The surface in front of us belongs to a bacterial HEPN domain-containing protein. It is made of helices, a short strand and neighbouring loops, with charged side chains scattered among hydrophobic ones. Covering it is our binder, a nanobody of 121 residues.

Here is the target: MTSPLENLAGSSGPLSAEPPDKKEVAGLLRSGLARLADAHSDALSLESRFDLAYNAAHALSLAALRRAGYRARHRYIVFQVLPHTLGLGPEVWRVLAKAHDLRNLAEYEGHVEVDRRLVNDVIAACERVSDALER

And here is the starting nanobody: DVQLVESGGGLVQAGGSLRLSCAASGFTFSDYDMYWGRQAPGKGREWVSGILPGSGSTAYASSVKGRFTISRDNAKNTLYLQMNNLKPEDTALYYCARRDYYPGQPPSSYWGQGTQVTVSS

Every structure and every change in binding we discuss is computed from modelled interfaces, and none is measured. Numbering runs sequentially along each chain, without an antibody scheme. Each mutant is made from, and compared with, the best design so far, which I call the parent sequence.

We begin with Ser57 to Asn in CDR2 and Gly104 to Met in CDR3, and the binder's predicted hold on the target loosens. Both original residues only graze the target. Asn57 now rests against target Arg117 and Leu118, while Met104 reaches target Pro4, Leu8, Val81 and His84 and pairs backbones with Gln80. But binder Tyr35, Trp47 and Pro107 each lose packing, which may outweigh those gains. We keep the parent sequence.

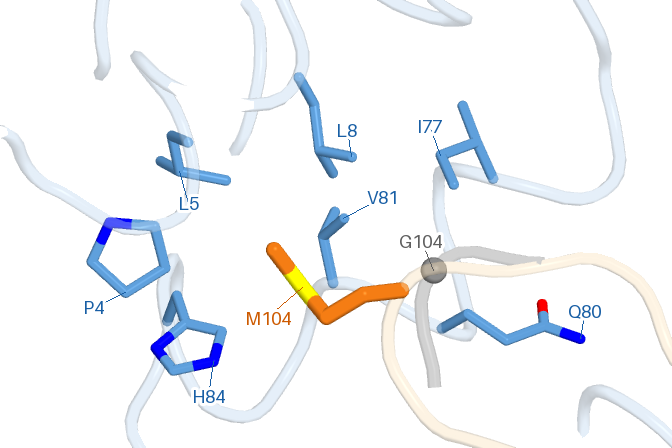
Gly104 to Met near target Leu8, Val81 and His84, with the old side chain gray, the new one orange and target residues blue. These views use one predicted model apiece and draw its polar contacts as dashes; the text follows the consensus of the predictions, so the two can differ.

Next is Pro53 to Asp in CDR2, and predicted affinity stays about flat. The proline brushes target Lys98, whereas the aspartate forms a salt bridge with it. That lysine already pairs with binder Asp33, so perhaps a second acid adds little. The parent sequence stands.

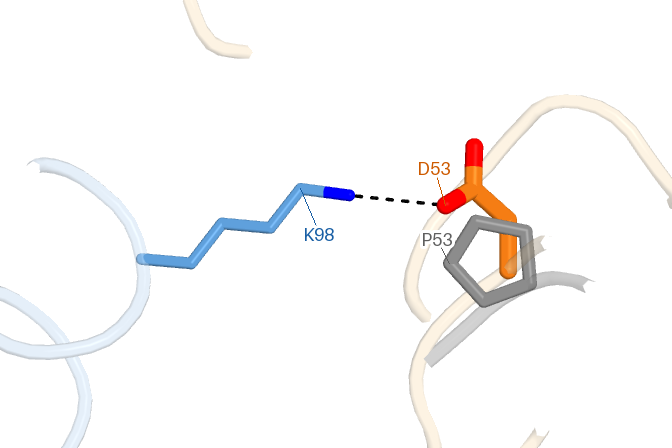
Pro53 to Asp beside target Lys98.

Given Tyr102 to Asp in CDR3, the mutant is expected to fall far short of the parent sequence. The tyrosine only skims target Gln80 and Trp93, yet with aspartate there the binder cannot be placed reliably. Such light contacts do not explain so large a loss.

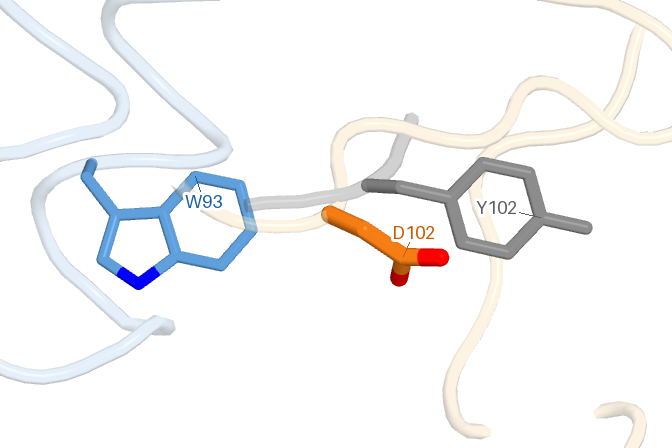
Tyr102 to Asp near target Trp93.

Ser57 to Tyr in CDR2 likely makes a far poorer binder. The serine sits at the edge of target Asp115, Arg117 and Leu118, and the mutant has no trustworthy docked arrangement. One reading is that an aromatic ring is too bulky for this spot.

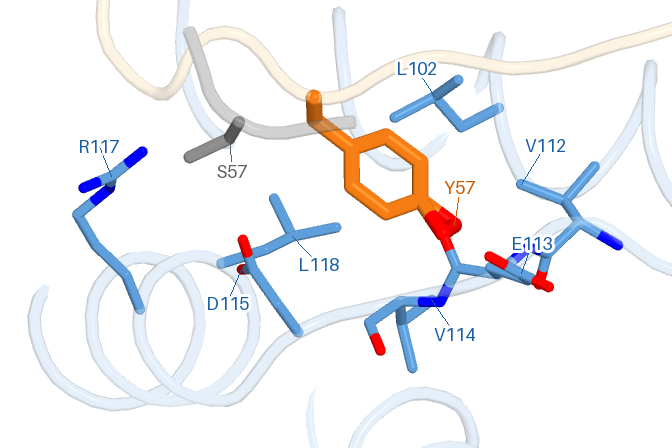
Ser57 to Tyr among target Leu102, Asp115, Arg117 and Leu118.

Once Ala59 to Ser is introduced in CDR2, the nanobody becomes a much weaker binder in the prediction. The alanine's methyl group lies against target Leu102, and with serine the binding geometry becomes uncertain. A hydroxyl may be costly to bury against leucine.

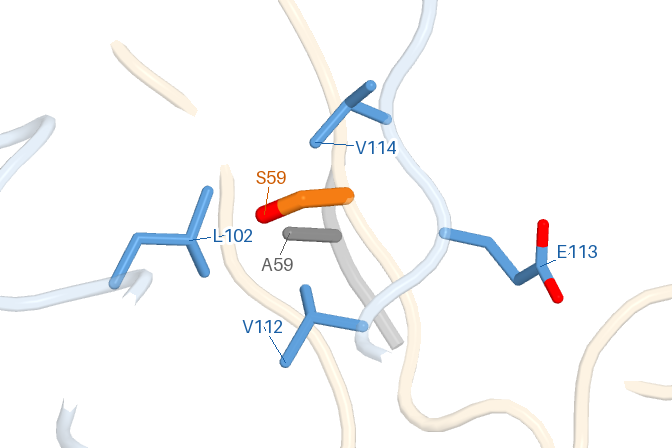
Ala59 to Ser near target Leu102 and Val112.

Put simply, Ala59 to Asp in CDR2 with Pro103 to Arg in CDR3 is predicted to make the binder stick less tightly. The original residues touch target Leu102 and Trp93, respectively. The mutant docks differently, with Asp59 bridging to target Arg35 and Arg75 and touching Asn55, while Arg103 finds no lasting partner. Putting charges at two nonpolar contacts may disfavor the original fit, though we cannot separate the swaps.

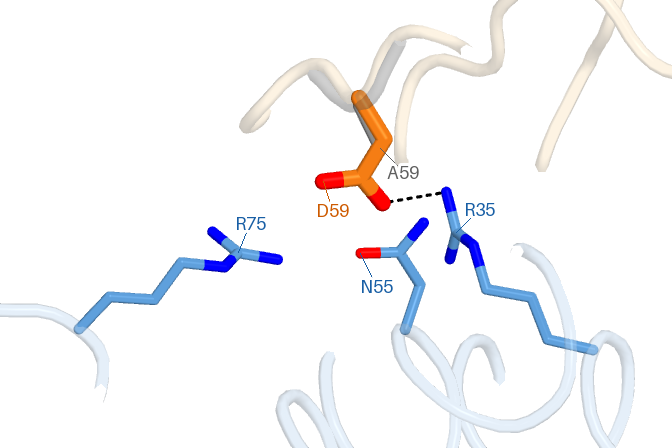
Ala59 to Asp with target Arg35, Asn55 and Arg75, the old binder laid onto the new pose.

With Pro53 to Asp in CDR2 and Gly104 to Asp in CDR3, the modelled hold tightens. Both positions had only glancing contacts. Asp53 now forms salt bridges with target Arg94 and Lys98. Asp104 nestles against target Leu8 and His84, hydrogen bonds to that histidine and pairs backbones with target Gln80. Since Asp53 alone made little difference, the gain probably needs Asp104, by itself or in partnership. This mutant becomes the parent sequence.

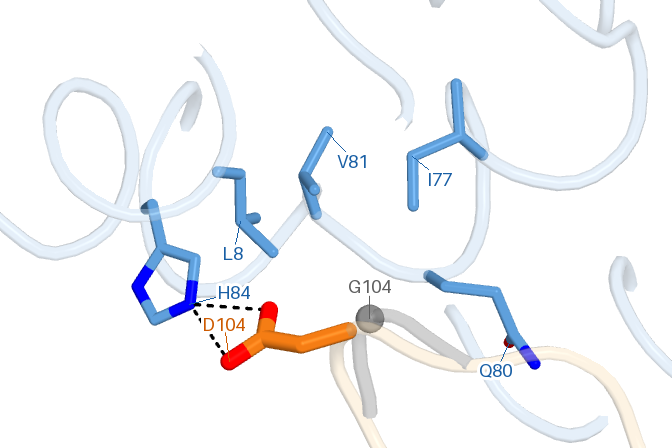
Gly104 to Asp beside target Leu8, Gln80 and His84.

For Gln105 to Arg in CDR3, predicted affinity goes up. The glutamine's backbone hydrogen bonds to target Gln80, while the arginine merely brushes target Tyr76 and Gln80. Elsewhere, binder Thr58 pairs backbones with target Asp115 and binder Pro107 meets target Asp101, but binder Tyr101 and Asp104 lose contacts. These mixed changes offer no clear explanation. We carry Arg105 forward.

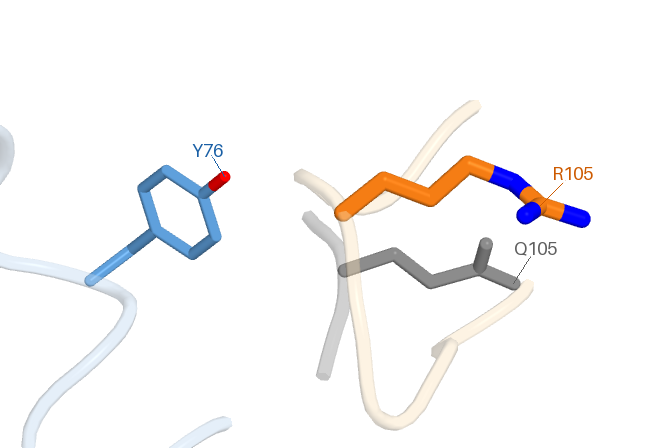
Gln105 to Arg near target Tyr76.

Given Ser55 to Arg in CDR2 and Tyr101 to Pro in CDR3, we expect binding to fall short of the parent sequence. Arg55 keeps the serine's contacts with target Arg117 and adds a salt bridge to target Asp121, but it also brings two positive charges together. Pro101 gives up the tyrosine's packing against target Lys98 and Asp101, and its hydrogen bond to the latter. Either swap could be responsible.

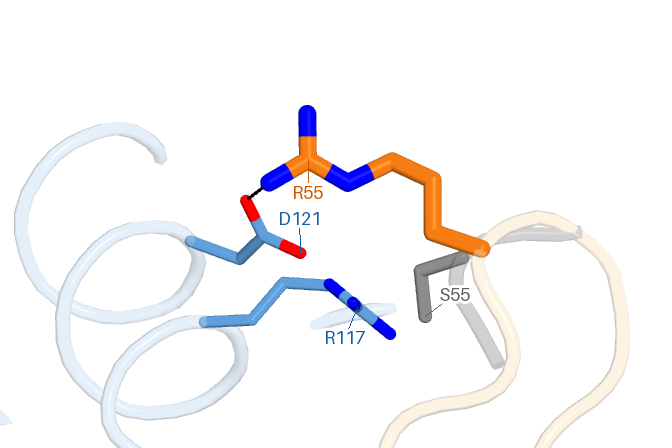
Ser55 to Arg with target Arg117 and Asp121.

Ser57 to Ala in CDR2 with Tyr102 to Gln in CDR3 likely gives a poorer binder. Ala57 touches target Arg117 as well as the serine's partner, Leu118. Gln102 makes a backbone hydrogen bond to target Gln80, which the tyrosine only skimmed. Other contacts come and go, so the cause is unclear, and neither swap is kept.

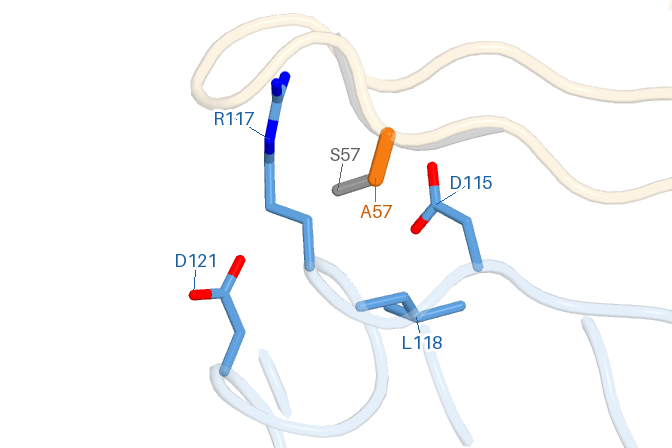
Ser57 to Ala near target Asp115, Arg117 and Leu118.

Once Pro106 to Tyr enters CDR3, the computed binding becomes weaker. Both residues lie against target Tyr76, but binder Thr58 loses its backbone pairing with target Asp115, and binder Pro107 leaves target Asp101. Some packing is gained elsewhere, yet proline's rigidity may matter more to this loop than a larger ring does.

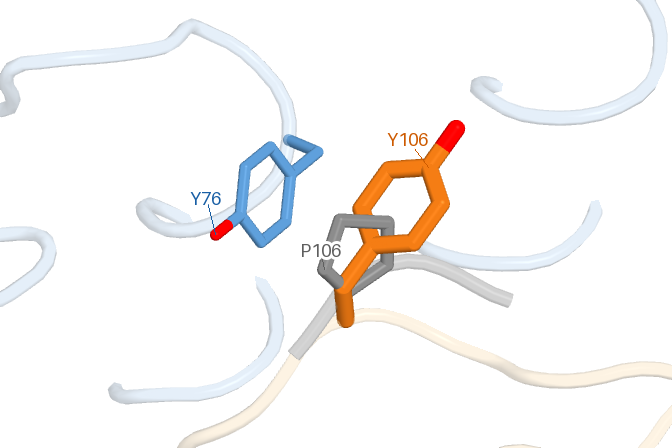
Pro106 to Tyr beside target Tyr76.

In short, Gly56 to Ser in CDR2 is predicted to make the binder stick more tightly. The glycine hardly reaches target Asp115, whereas serine hydrogen bonds to it through both backbone and hydroxyl, a pairing well suited to an aspartate. The binder also shifts: its Leu52 settles against target Leu102 and Leu118, and its Tyr35 bonds to the backbone of target Leu102, while its Trp47 loses packing. The new bonds plausibly anchor this position, and Ser56 joins the parent sequence.

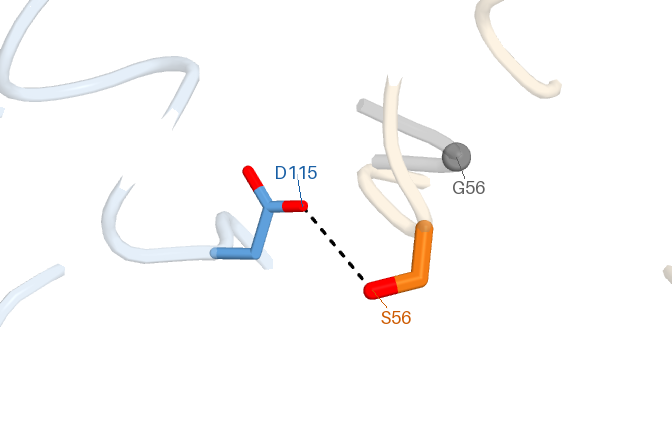
Gly56 to Ser with target Asp115, the old binder laid onto the new pose.

With Ser55 to Thr in CDR2 and Pro103 to Leu in CDR3, the predicted hold loosens greatly. Leucine keeps the proline's contact with target Trp93. Thr55 gains packing and a backbone hydrogen bond with target Arg117, where serine only grazed target Asp115. But the pose moves, and the side chain of binder Ser56 loses its bond to that aspartate, which may contribute to the drop.

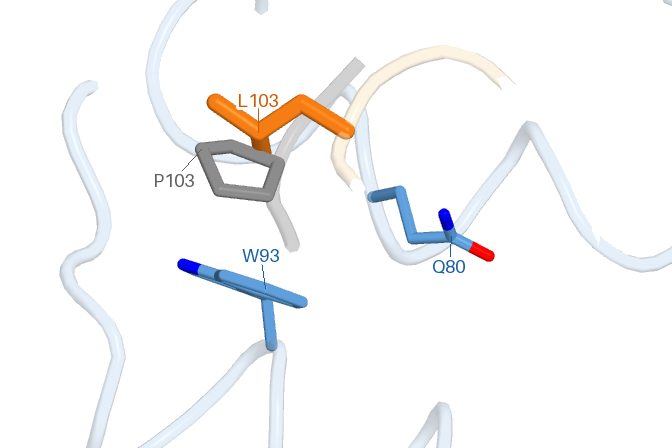
Pro103 to Leu near target Gln80 and Trp93.

For Ser55 to Thr alone, predicted affinity goes sharply down. Neither residue does more than brush target Asp115, but binder Ser57 loses its hydrogen bonds to that aspartate, and binder Tyr35 switches from the backbone of target Leu102 to target Asp101. The extra methyl may distort the CDR2 turn, and it could account for the previous result too.

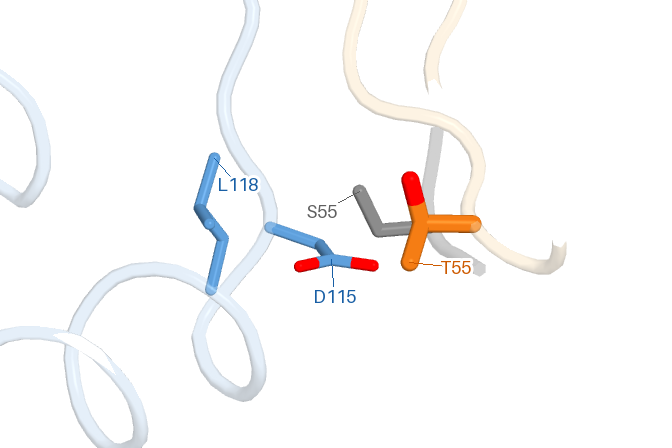
Ser55 to Thr near target Asp115 and Leu118.

Given Ser57 to Val in CDR2, the mutant is expected to trail the parent sequence by a wide margin. Here the serine hydrogen bonds to the backbone and side chain of target Asp115 and touches target Leu118. Valine touches both residues but has no hydroxyl, and binder Leu52 and Ala59 come away from target Leu102. The position seems to need a side chain both small and polar.

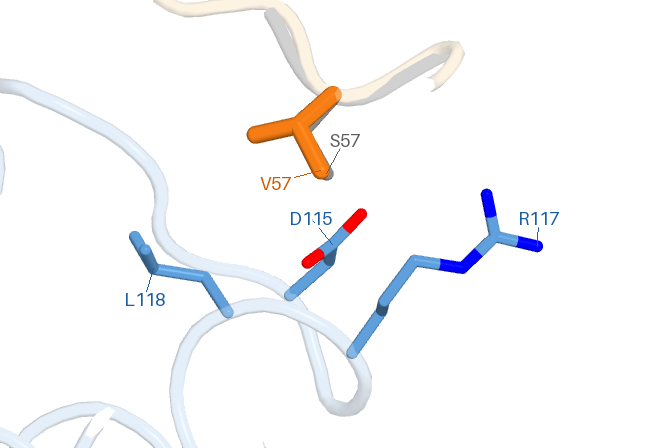
Ser57 to Val with target Asp115, Arg117 and Leu118, the old binder laid onto the new pose.

Ser55 to Leu in CDR2 with Arg99 to Lys in CDR3 likely yields a far poorer binder. Lysine preserves the arginine's salt bridge to target Asp101, while Leu55 loses even the serine's faint contact. Binder Ser56 loses its side-chain bond to target Asp115, and binder Tyr35 lets go of target Leu102 and Leu105. The threonine result makes position 55 a suspect, without clearing the lysine.

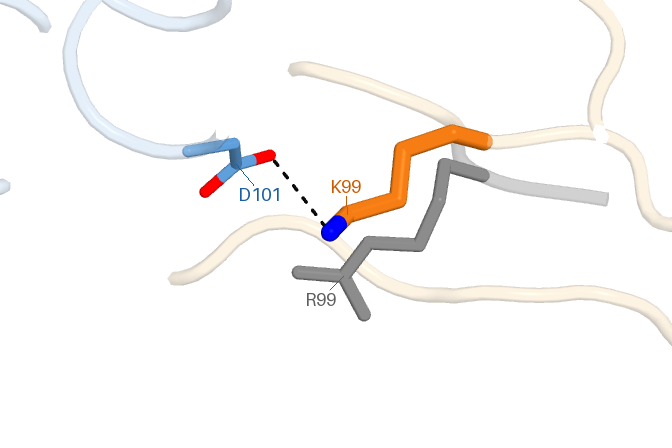
Arg99 to Lys beside target Asp101.

Once Tyr101 to Arg is introduced in CDR3, the modelled binder is neither noticeably tighter nor weaker. Arginine's long side chain keeps the packing against target Ala97 and Lys98, reaches target Trp93, and replaces the hydrogen bond to target Asp101 with a salt bridge. Binder Asp33, however, loses its salt bridge to target Lys98, so gains and losses may cancel. The tyrosine stays.

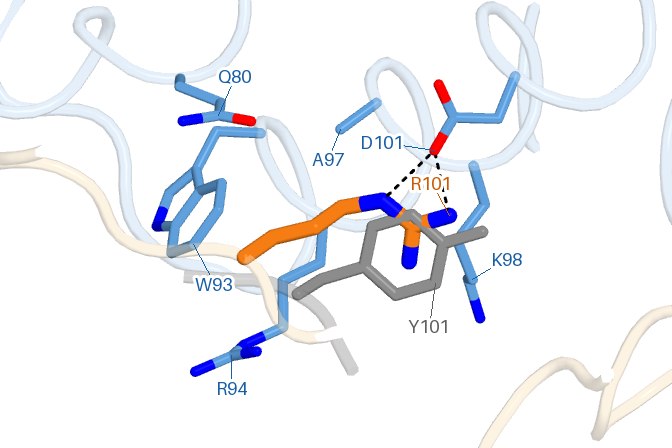
Tyr101 to Arg among target Trp93, Ala97, Lys98 and Asp101.

The best design therefore carries Pro53 to Asp, Gly56 to Ser, Gly104 to Asp and Gln105 to Arg. It is predicted to bind far better than the start, with a confidently modelled interface.

Here is its sequence: DVQLVESGGGLVQAGGSLRLSCAASGFTFSDYDMYWGRQAPGKGREWVSGILDGSSSTAYASSVKGRFTISRDNAKNTLYLQMNNLKPEDTALYYCARRDYYPDRPPSSYWGQGTQVTVSS

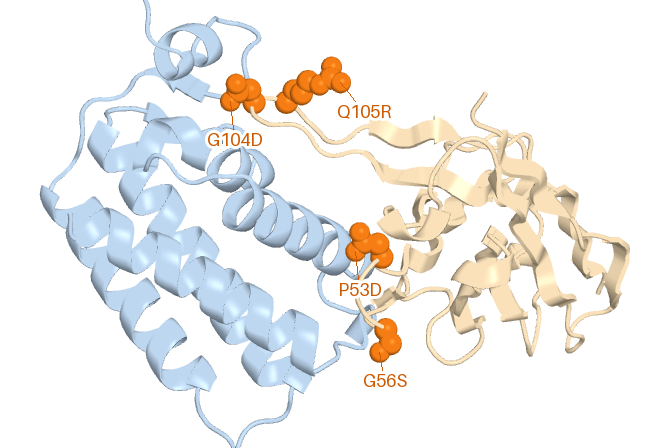
The whole final complex, with the target pale blue, the binder pale orange and side chains that differ from the start as orange spheres.

So what does this target want? In CDR2, the predictions favor serines at 56 and 57 to hydrogen bond with target Asp115, and nonpolar Leu52 and Ala59 against target Leu102, with binder Tyr35 and Trp47 covering target Leu105. They favor matched charges, with binder Asp33 and Asp53 facing target Lys98 and binder Arg99 facing target Asp101. In CDR3, they favor tyrosine or arginine at 101 to combine packing with a polar bond, aspartate at 104 beside target His84, and arginine at 105.

On the binder, they argue against enlarging Ser55, replacing Ser57, making position 59 polar, putting an acid at 102 or trading Pro106 for tyrosine. Above all, they favor protecting the small residues of the CDR2 turn, where even one extra methyl can cost the hydrogen bonds to target Asp115.